A glutamine near the end of a helix offered a binder both its side chain and its backbone for hydrogen bonds, right beside a hydrophobic patch. That was our site on the target, the twitching motility protein PilT from Verrucomicrobiales.

The target sequence was: MAWVVDSCILLDIALADPQFGSASAQCVASRLADGVVACPVSQIEIVPQFGGQMAQVRHFLKQSGIQHHIDWIEADTEAAADGWAAYVKAKRAGQTLKRPIADIQIGGFALRFQDIITRNPDDFRPWFPGLVIIEP

We began with this 94-residue minibinder: GDDELIEELKGASPEQAALFKERLAEAPPEEELGNGDPAAMLSLYGKLIKAFPDVFADEENREELFEAFKSNDPAAIFRLAAKKVEEVRRERAQ

Structure prediction before any mutation:
């Protein structure tokens, strides 16, 4: 089963983060044989670091062996909507958190693959408790 | 470059593979390999496992290549890949 990679992992690698770059690259590399996927939302999120140019994003992903042509489907919308509803309920109960719209979308997509690679597990776990989360 | 070399090896006969293995066993100039940059290391690793599926479909060989990857030294990855390619191709030539 393929692994979905969060935006932060992509940036760790692309920007050669001095703390996380090598660990994030190792985590992705060890899973390339199973497949690693960057969902559409993560591709959008990272584009500012590539001068706003999707062609450069796609080049980076291609060179890294990361799949980036997996389409968003209706099931992903339904999963993201469930995660968003859970967030709104938690917010109304006074558990004020960041506004996690991108993470909710990424987690919704990732749920179809049952897994995600991220450095920020708390951005996904409350809204997607069935999601397998791997930290580099 | 390395991409062109790897693509040539995908269709190579045993003799052609042996010649390209000599190039892989030699440490390429550092400027061709990069300097341990995470994106370059990931790209190199991914291209090697794709170019030599007869070698790196074996989980043990992939794990050894991954251990070399952890060194962040591109030359170490190339040397290990060349060693494993030679071992597999030599065994099949017997």
């Amino acid at each position: 089963m393929a692994w979905v990679v969060d935006s932060c992992i992509l940036l760790d690698i692309a920007l050669a983060d001095p703390q996380f770059g090598s660990a994030s690259a190792q985590c992705v590399a060890s899973r390339l044989a199973d497949g690693v996927v960057a969902c559409p939302v993560s591709q959008i999120e990272i584009v500012p670091q590539f001068g706003g140019q999707m062609a450069q994003v796609r080049h980076f992903l291609k060179q890294s062996g990361i799949q980036h042509h997996i389409d968003w489907i209706e099931a992903d919308t339904e999963a993201a909507a469930d995660g968003w509803a859970a967030y709104v309920k938690a917010k109304r109960a006074g558990q004020t958190l960041k506004r996690p719209i991108a993470d909710i979308q990424i987690g919704g997509f990732a749920l179809r693959f049952q897994d995600i690679i991220t450095r920020n597990p708390d951005d996904f776990r409350p809204w997607f408790p069935g999601l397998v989360i791997i930290e580099p | 470059g390395d991409d062109e070399l790897i693509e040539e090896l995908k269709g190579a006969s045993p003799e052609q593979a042996a010649l390209f293995k000599e190039r892989l066993a030699e440490a390429p100039p550092e400027e061709e390999l990069g300097n341990g940059d995470p994106a370059a290391m990931l790209s190199l690793y991914g291209k090697l496992i794709k170019a030599f599926p007869d070698v790196f479909a074996d989980e043990e060989n992939r794990e050894e290549l991954f251990e070399a990857f952890k060194s962040n030294d591109p030359a170490a990855i190339f040397r290990l890949a060349a060693k494993k390619v030679e071992e597999v191709r030599r065994e099949r030539a017997q």

Every structure and every effect on binding described here was predicted by computer, and none was measured in a laboratory.

At the start, the binder's helix 3 set L42 among the target's I13, V28, A29, L32 and S64, while its S43 and K47 hydrogen-bonded to that glutamine, Q63. From helix 5, the binder's F66, F69 and K70 gathered around the target's Q26. Mutations always refer to the binder, and each mutant was compared with the current lead, initially this design.

The G46R variant was predicted to bind the target about as well. Glycine, on helix 3, had only grazed the target's L32, whereas arginine reached its G65 and hydrogen-bonded to its K62 backbone. Meanwhile, binder R62 lost contact with target A33, perhaps offsetting the gain. The mutation was not kept.

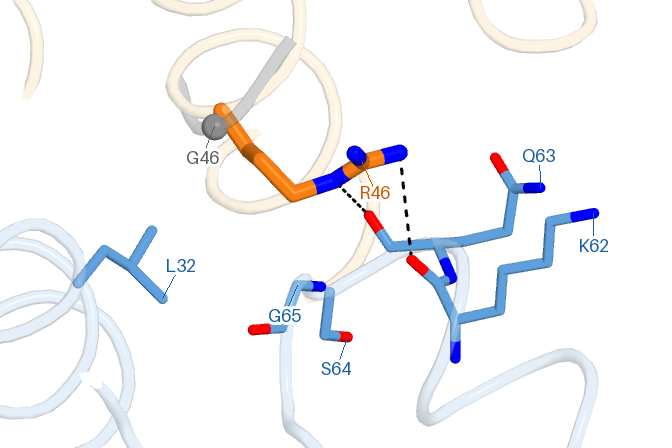
G46R is shown with the old residue in gray, the new in orange, and target L32 and K62 through G65 in blue. The close-ups each come from a single predicted structure, whose polar contacts are dashed; some don't hold up in repeat predictions, and the text doesn't count them.

Consider P38L/A39D/I49W/N72Y, which tended to worsen predicted binding severely. The proline on helix 3 had rested against the target's I13, A16 and G21, while the other positions made little or no contact. The mutant could not be placed reliably. Losing the proline's fit or putting a charge near the target's I13 and F60 might have been responsible.

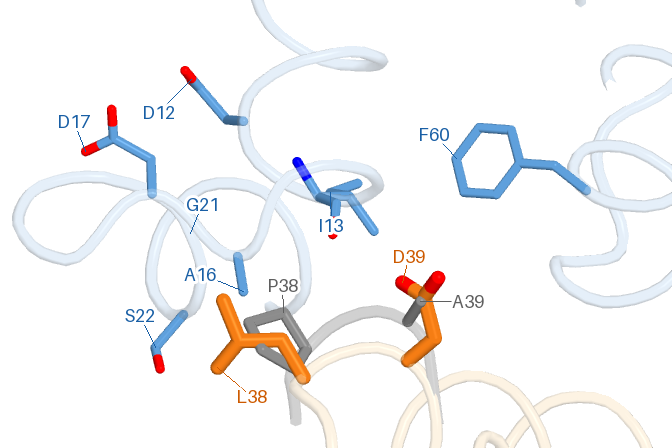
P38L and A39D are overlaid on the earlier pose near target I13, A16, G21 and F60.

Predicted binding after K70A was weaker. The lysine on helix 5 had lain along the target's Q26, which alanine could scarcely reach. This suggested that lysine's long side chain provided useful packing.

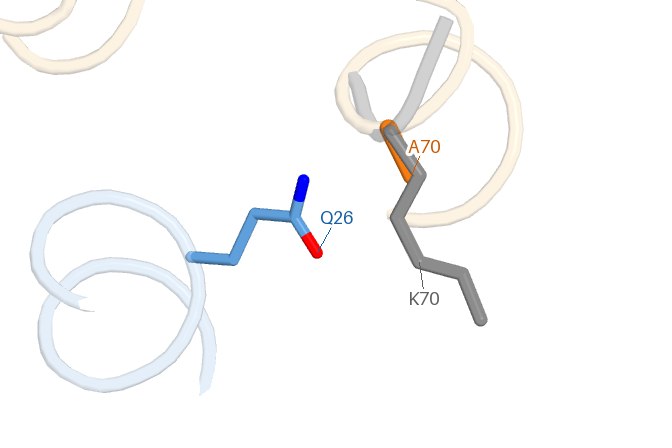
K70A is shown beside target Q26.

The F69Y change was roughly neutral for computed binding and was set aside. The ring on helix 5 still met the target's Q26 and A29 but lost A25, while binder I49 picked up target L32. An added hydroxyl seemed tolerable without offering an advantage.

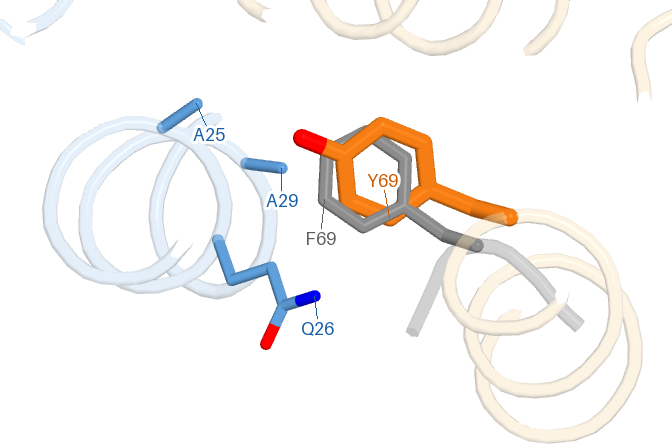
F69Y is shown with target A25, Q26 and A29.

When L42P/S43A/K47A/K70V was modeled, the complex with the target was greatly destabilized, and no dependable arrangement emerged. The mutant gave up the central leucine, the side chains bonding to target Q63, and the lysine against target Q26. Proline could also have distorted helix 3, but these effects could not be separated.

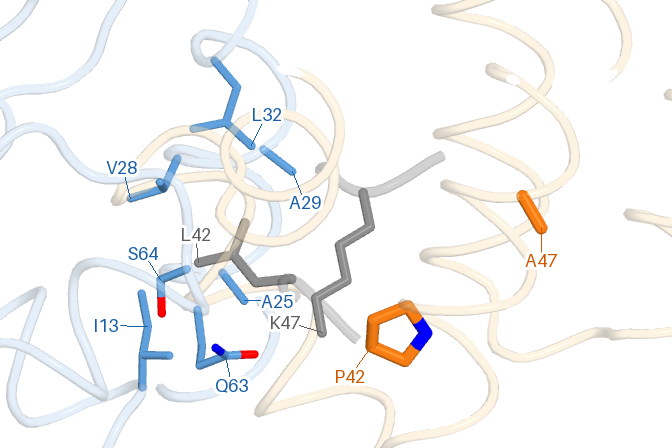
L42P and K47A are overlaid on the earlier pose near target I13, V28, L32 and Q63.

Our calculations indicated that K70F disfavored complex formation with the target. Phenylalanine touched the target's Q26, as lysine had, but the binder shifted position. Since both alanine and a bulky ring fell short, this spot apparently suited lysine's combination of reach, flexibility and charge.

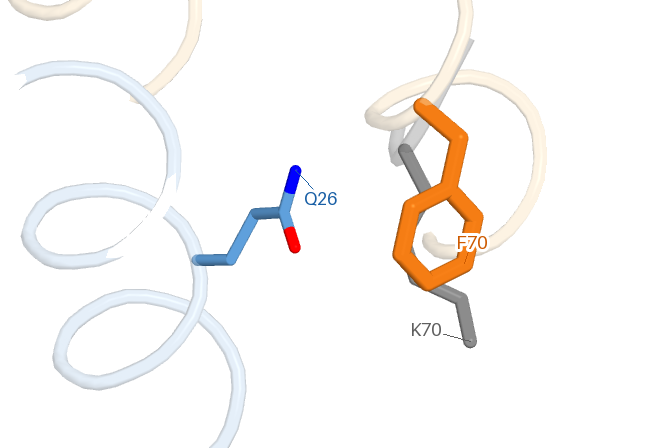
K70F is shown beside target Q26.

The A39R/L42P/K47R/N72D variant was predicted to bind the target far worse. With no trustworthy placement, there were no new contacts to inspect. Proline again replaced the leucine that had filled the hydrophobic patch, making it a natural suspect, although arginine might also have crowded the target's I13 and F60.

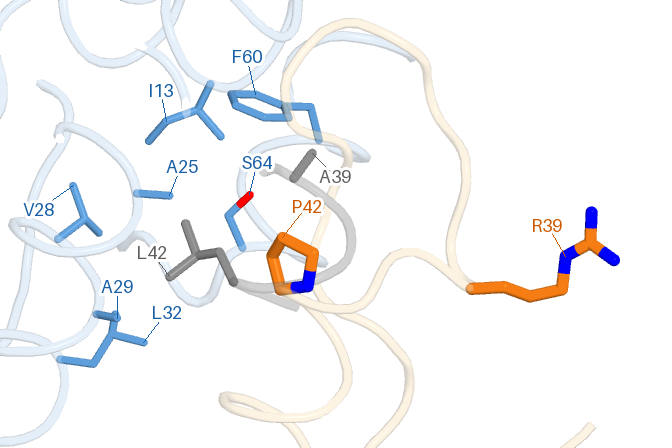
L42P and A39R are overlaid on the earlier pose near target I13, V28, L32 and F60.

Now consider L19A, which tended to improve predicted binding. This position lay on helix 2, where neither leucine nor alanine made lasting contact with the target. At the interface, binder R62 merely lost target A33, so the contacts did not explain the gain. This mutant became the current lead, and L19A was carried forward.

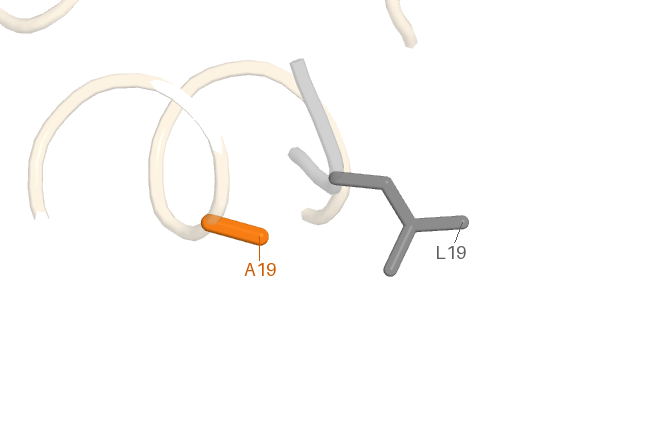
L19A is shown with the old binder laid onto the new pose and no target residue near enough to draw.

Modeled binding after G46R, now added to L19A, was weaker. Where glycine had brushed the target's L32, arginine met its L32, Q63, S64 and G65 and hydrogen-bonded to the backbones of its K62 and Q63. The richer contacts did not account for the loss, a reminder that touching more of a target need not improve a design.

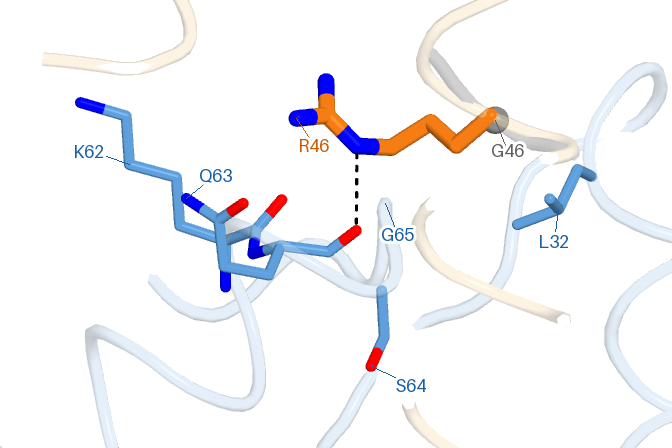
G46R is shown with target L32 and K62 through G65.

The L42I/S43N/G46I/K70N change hurt predicted binding badly and left the binder's position uncertain. It altered the leucine in the hydrophobic patch, the serine bonded to target Q63 and the lysine on target Q26. Isoleucine branches closer to the backbone than leucine and may have fitted poorly on helix 3, though no single mutation could be blamed.

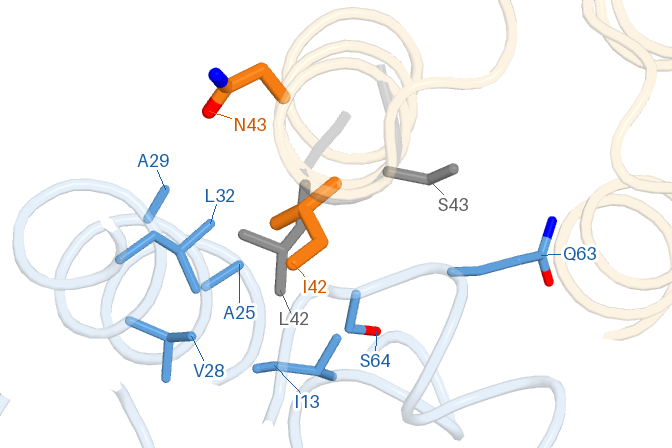
L42I and S43N are shown with target I13, V28, L32, Q63 and S64.

When D2V/G46R/F66A/R92E was modeled, the complex with the target was stabilized. Binder R46 hydrogen-bonded to the target's Q63 backbone and lay against its S64 and G65. Binder F66 had covered the target's Q26, A29 and S30; the smaller alanine kept S30 and hydrogen-bonded to Q26 through its own backbone, perhaps by allowing a closer approach. The target's L32 now met binder L42 and I49 instead of Y45, and binder S43 kept its hydrogen bond to target Q63 but lost its packing there.

Binder positions 2 and 92, on helices 1 and 6, had no lasting target contact before or after. Credit belonged to the combination, especially as G46R alone had not helped, and all four mutations joined L19A in the current lead.

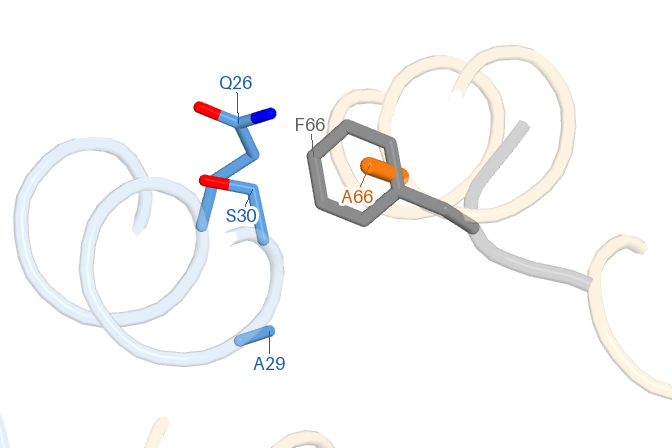
F66A is shown with target Q26, A29 and S30.

Our calculations indicated that I49V disfavored complex formation with the target. One carbon shorter, valine on helix 3 no longer reached the target's L32. Binder L42 also lost that leucine, and binder R46 lost target S64. Fresh contacts from the binder's S43 and Y45 evidently did not compensate, suggesting that isoleucine's reach helped seat the helix.

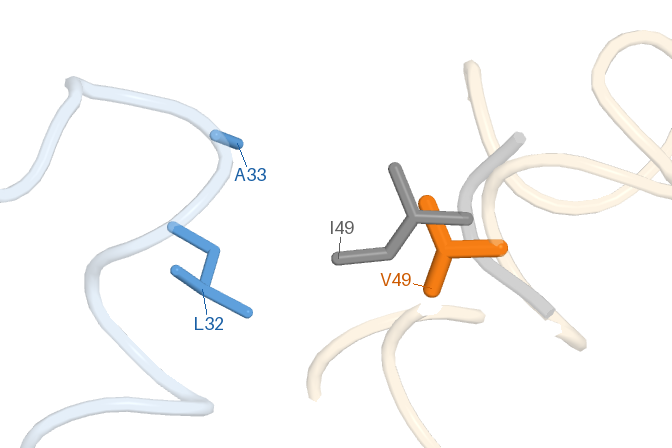
I49V is shown with target L32 and A33.

The K47R/I49V/R62Y/A66K variant was expected to bind the target far worse. Valine again lost target L32, and lysine at binder position 66 retained target S30 but not the backbone hydrogen bond to Q26. The new tyrosine settled against target A33, while arginine at binder position 47 only skimmed target Q63, like the lysine it replaced. The drop exceeded that of I49V alone, so the other mutations probably added to the cost.

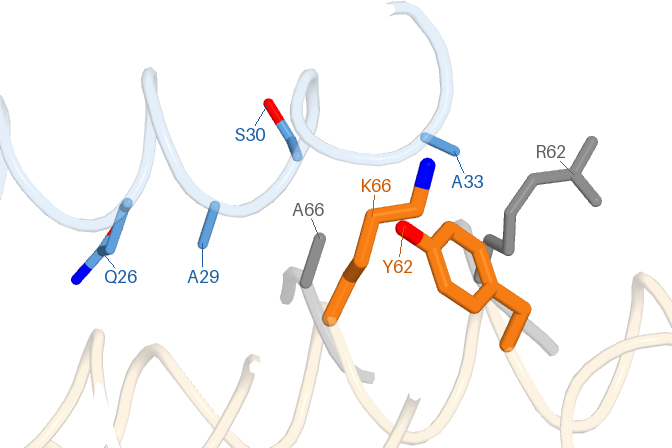
A66K and R62Y are shown with target Q26, A29, S30 and A33.

Consider L42E, which tended to worsen computed binding drastically. Leucine had nestled among the target's I13, V28, A29, L32 and S64, and with glutamate no convincing complex formed. Here the position was changed alone, and the likely explanation was the cost of burying a negative charge among mostly nonpolar side chains.

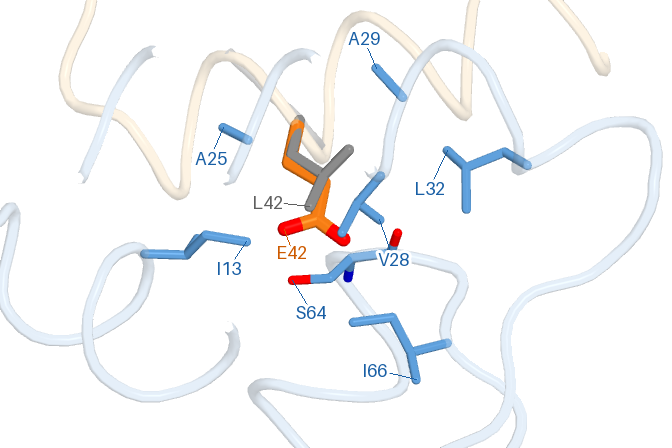
L42E is overlaid on the earlier pose among target I13, V28, A29, L32 and S64.

Predicted binding after P38H/A39L/L42F/N72D was much weaker, with no well-defined fit. Larger side chains now occupied the part of helix 3 that had faced the target's I13, possibly overfilling the space. The binder also gave up the loop residue N72, which in the current lead hydrogen-bonded to target S22.

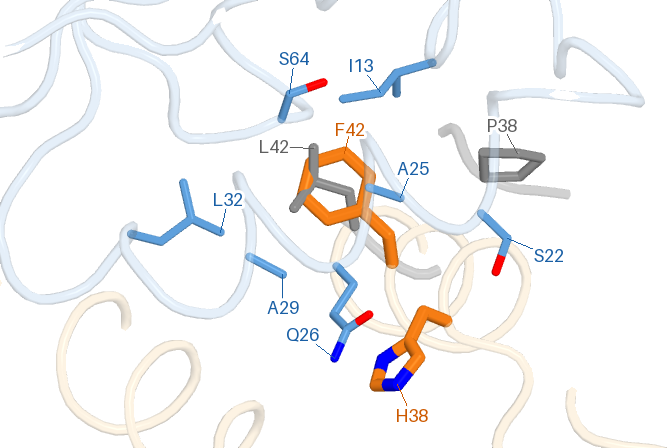
L42F and P38H are shown with target I13, A25, A29 and L32.

The D37Y/P38E/L42I/F69V change hurt modeled binding severely, and the binder could not be reliably positioned. Its loop residue D37 had hardly touched target A16, but its P38 and L42 had covered the hydrophobic patch, and its F69 had spanned target A25, Q26 and A29. Disturbing both contact helices together plausibly cost too much packing.

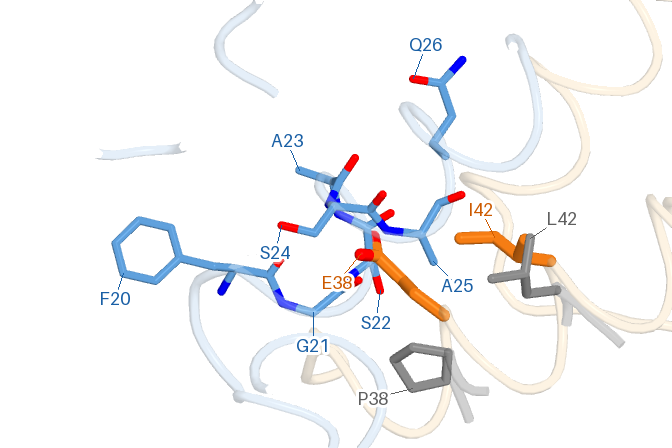
L42I and P38E are overlaid on the earlier pose near target F20 through Q26.

The best design overall therefore carried D2V/L19A/G46R/F66A/R92E. It was predicted to bind far better than the start, with a confidently modeled interface.

Its sequence was: GVDELIEELKGASPEQAAAFKERLAEAPPEEELGNGDPAAMLSLYRKLIKAFPDVFADEENREELAEAFKSNDPAAIFRLAAKKVEEVRREEAQ

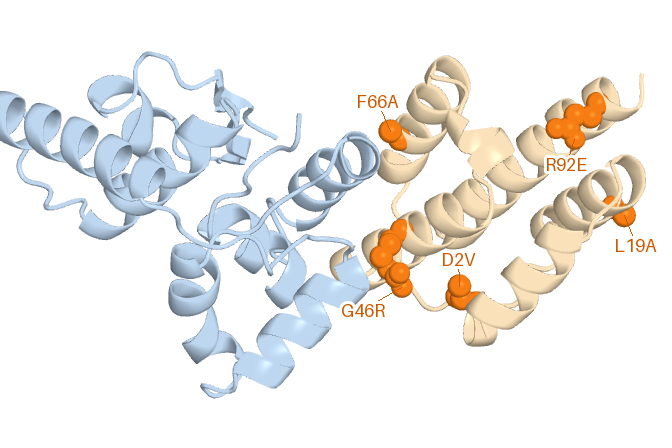
The whole final complex is shown with the target in pale blue, the binder in pale orange, and side chains that differ from the start as orange spheres.

So what did this target want from a binder? On helix 3, the predictions favored closely fitted nonpolar side chains: leucine at 42 in the hydrophobic patch, isoleucine at 49 reaching target L32, and proline at 38 near target I13, though that proline was never changed alone. Beside them, binder Y45 rested on target A29, while S43 and R46 hydrogen-bonded to the target's Q63 backbone, the arginine being favored only in combination.

Around the target's Q26, the predictions favored an aromatic ring at binder position 69, lysine at 70 and, within that same combination, a small alanine at 66, with N72 bonding to target S22 nearby. Away from the interface, they favored alanine at binder position 19 for reasons the contacts did not reveal. They disfavored a negative charge at binder position 42, a shorter side chain at 49, alanine or phenylalanine at 70, and every combination that replaced the binder's L42.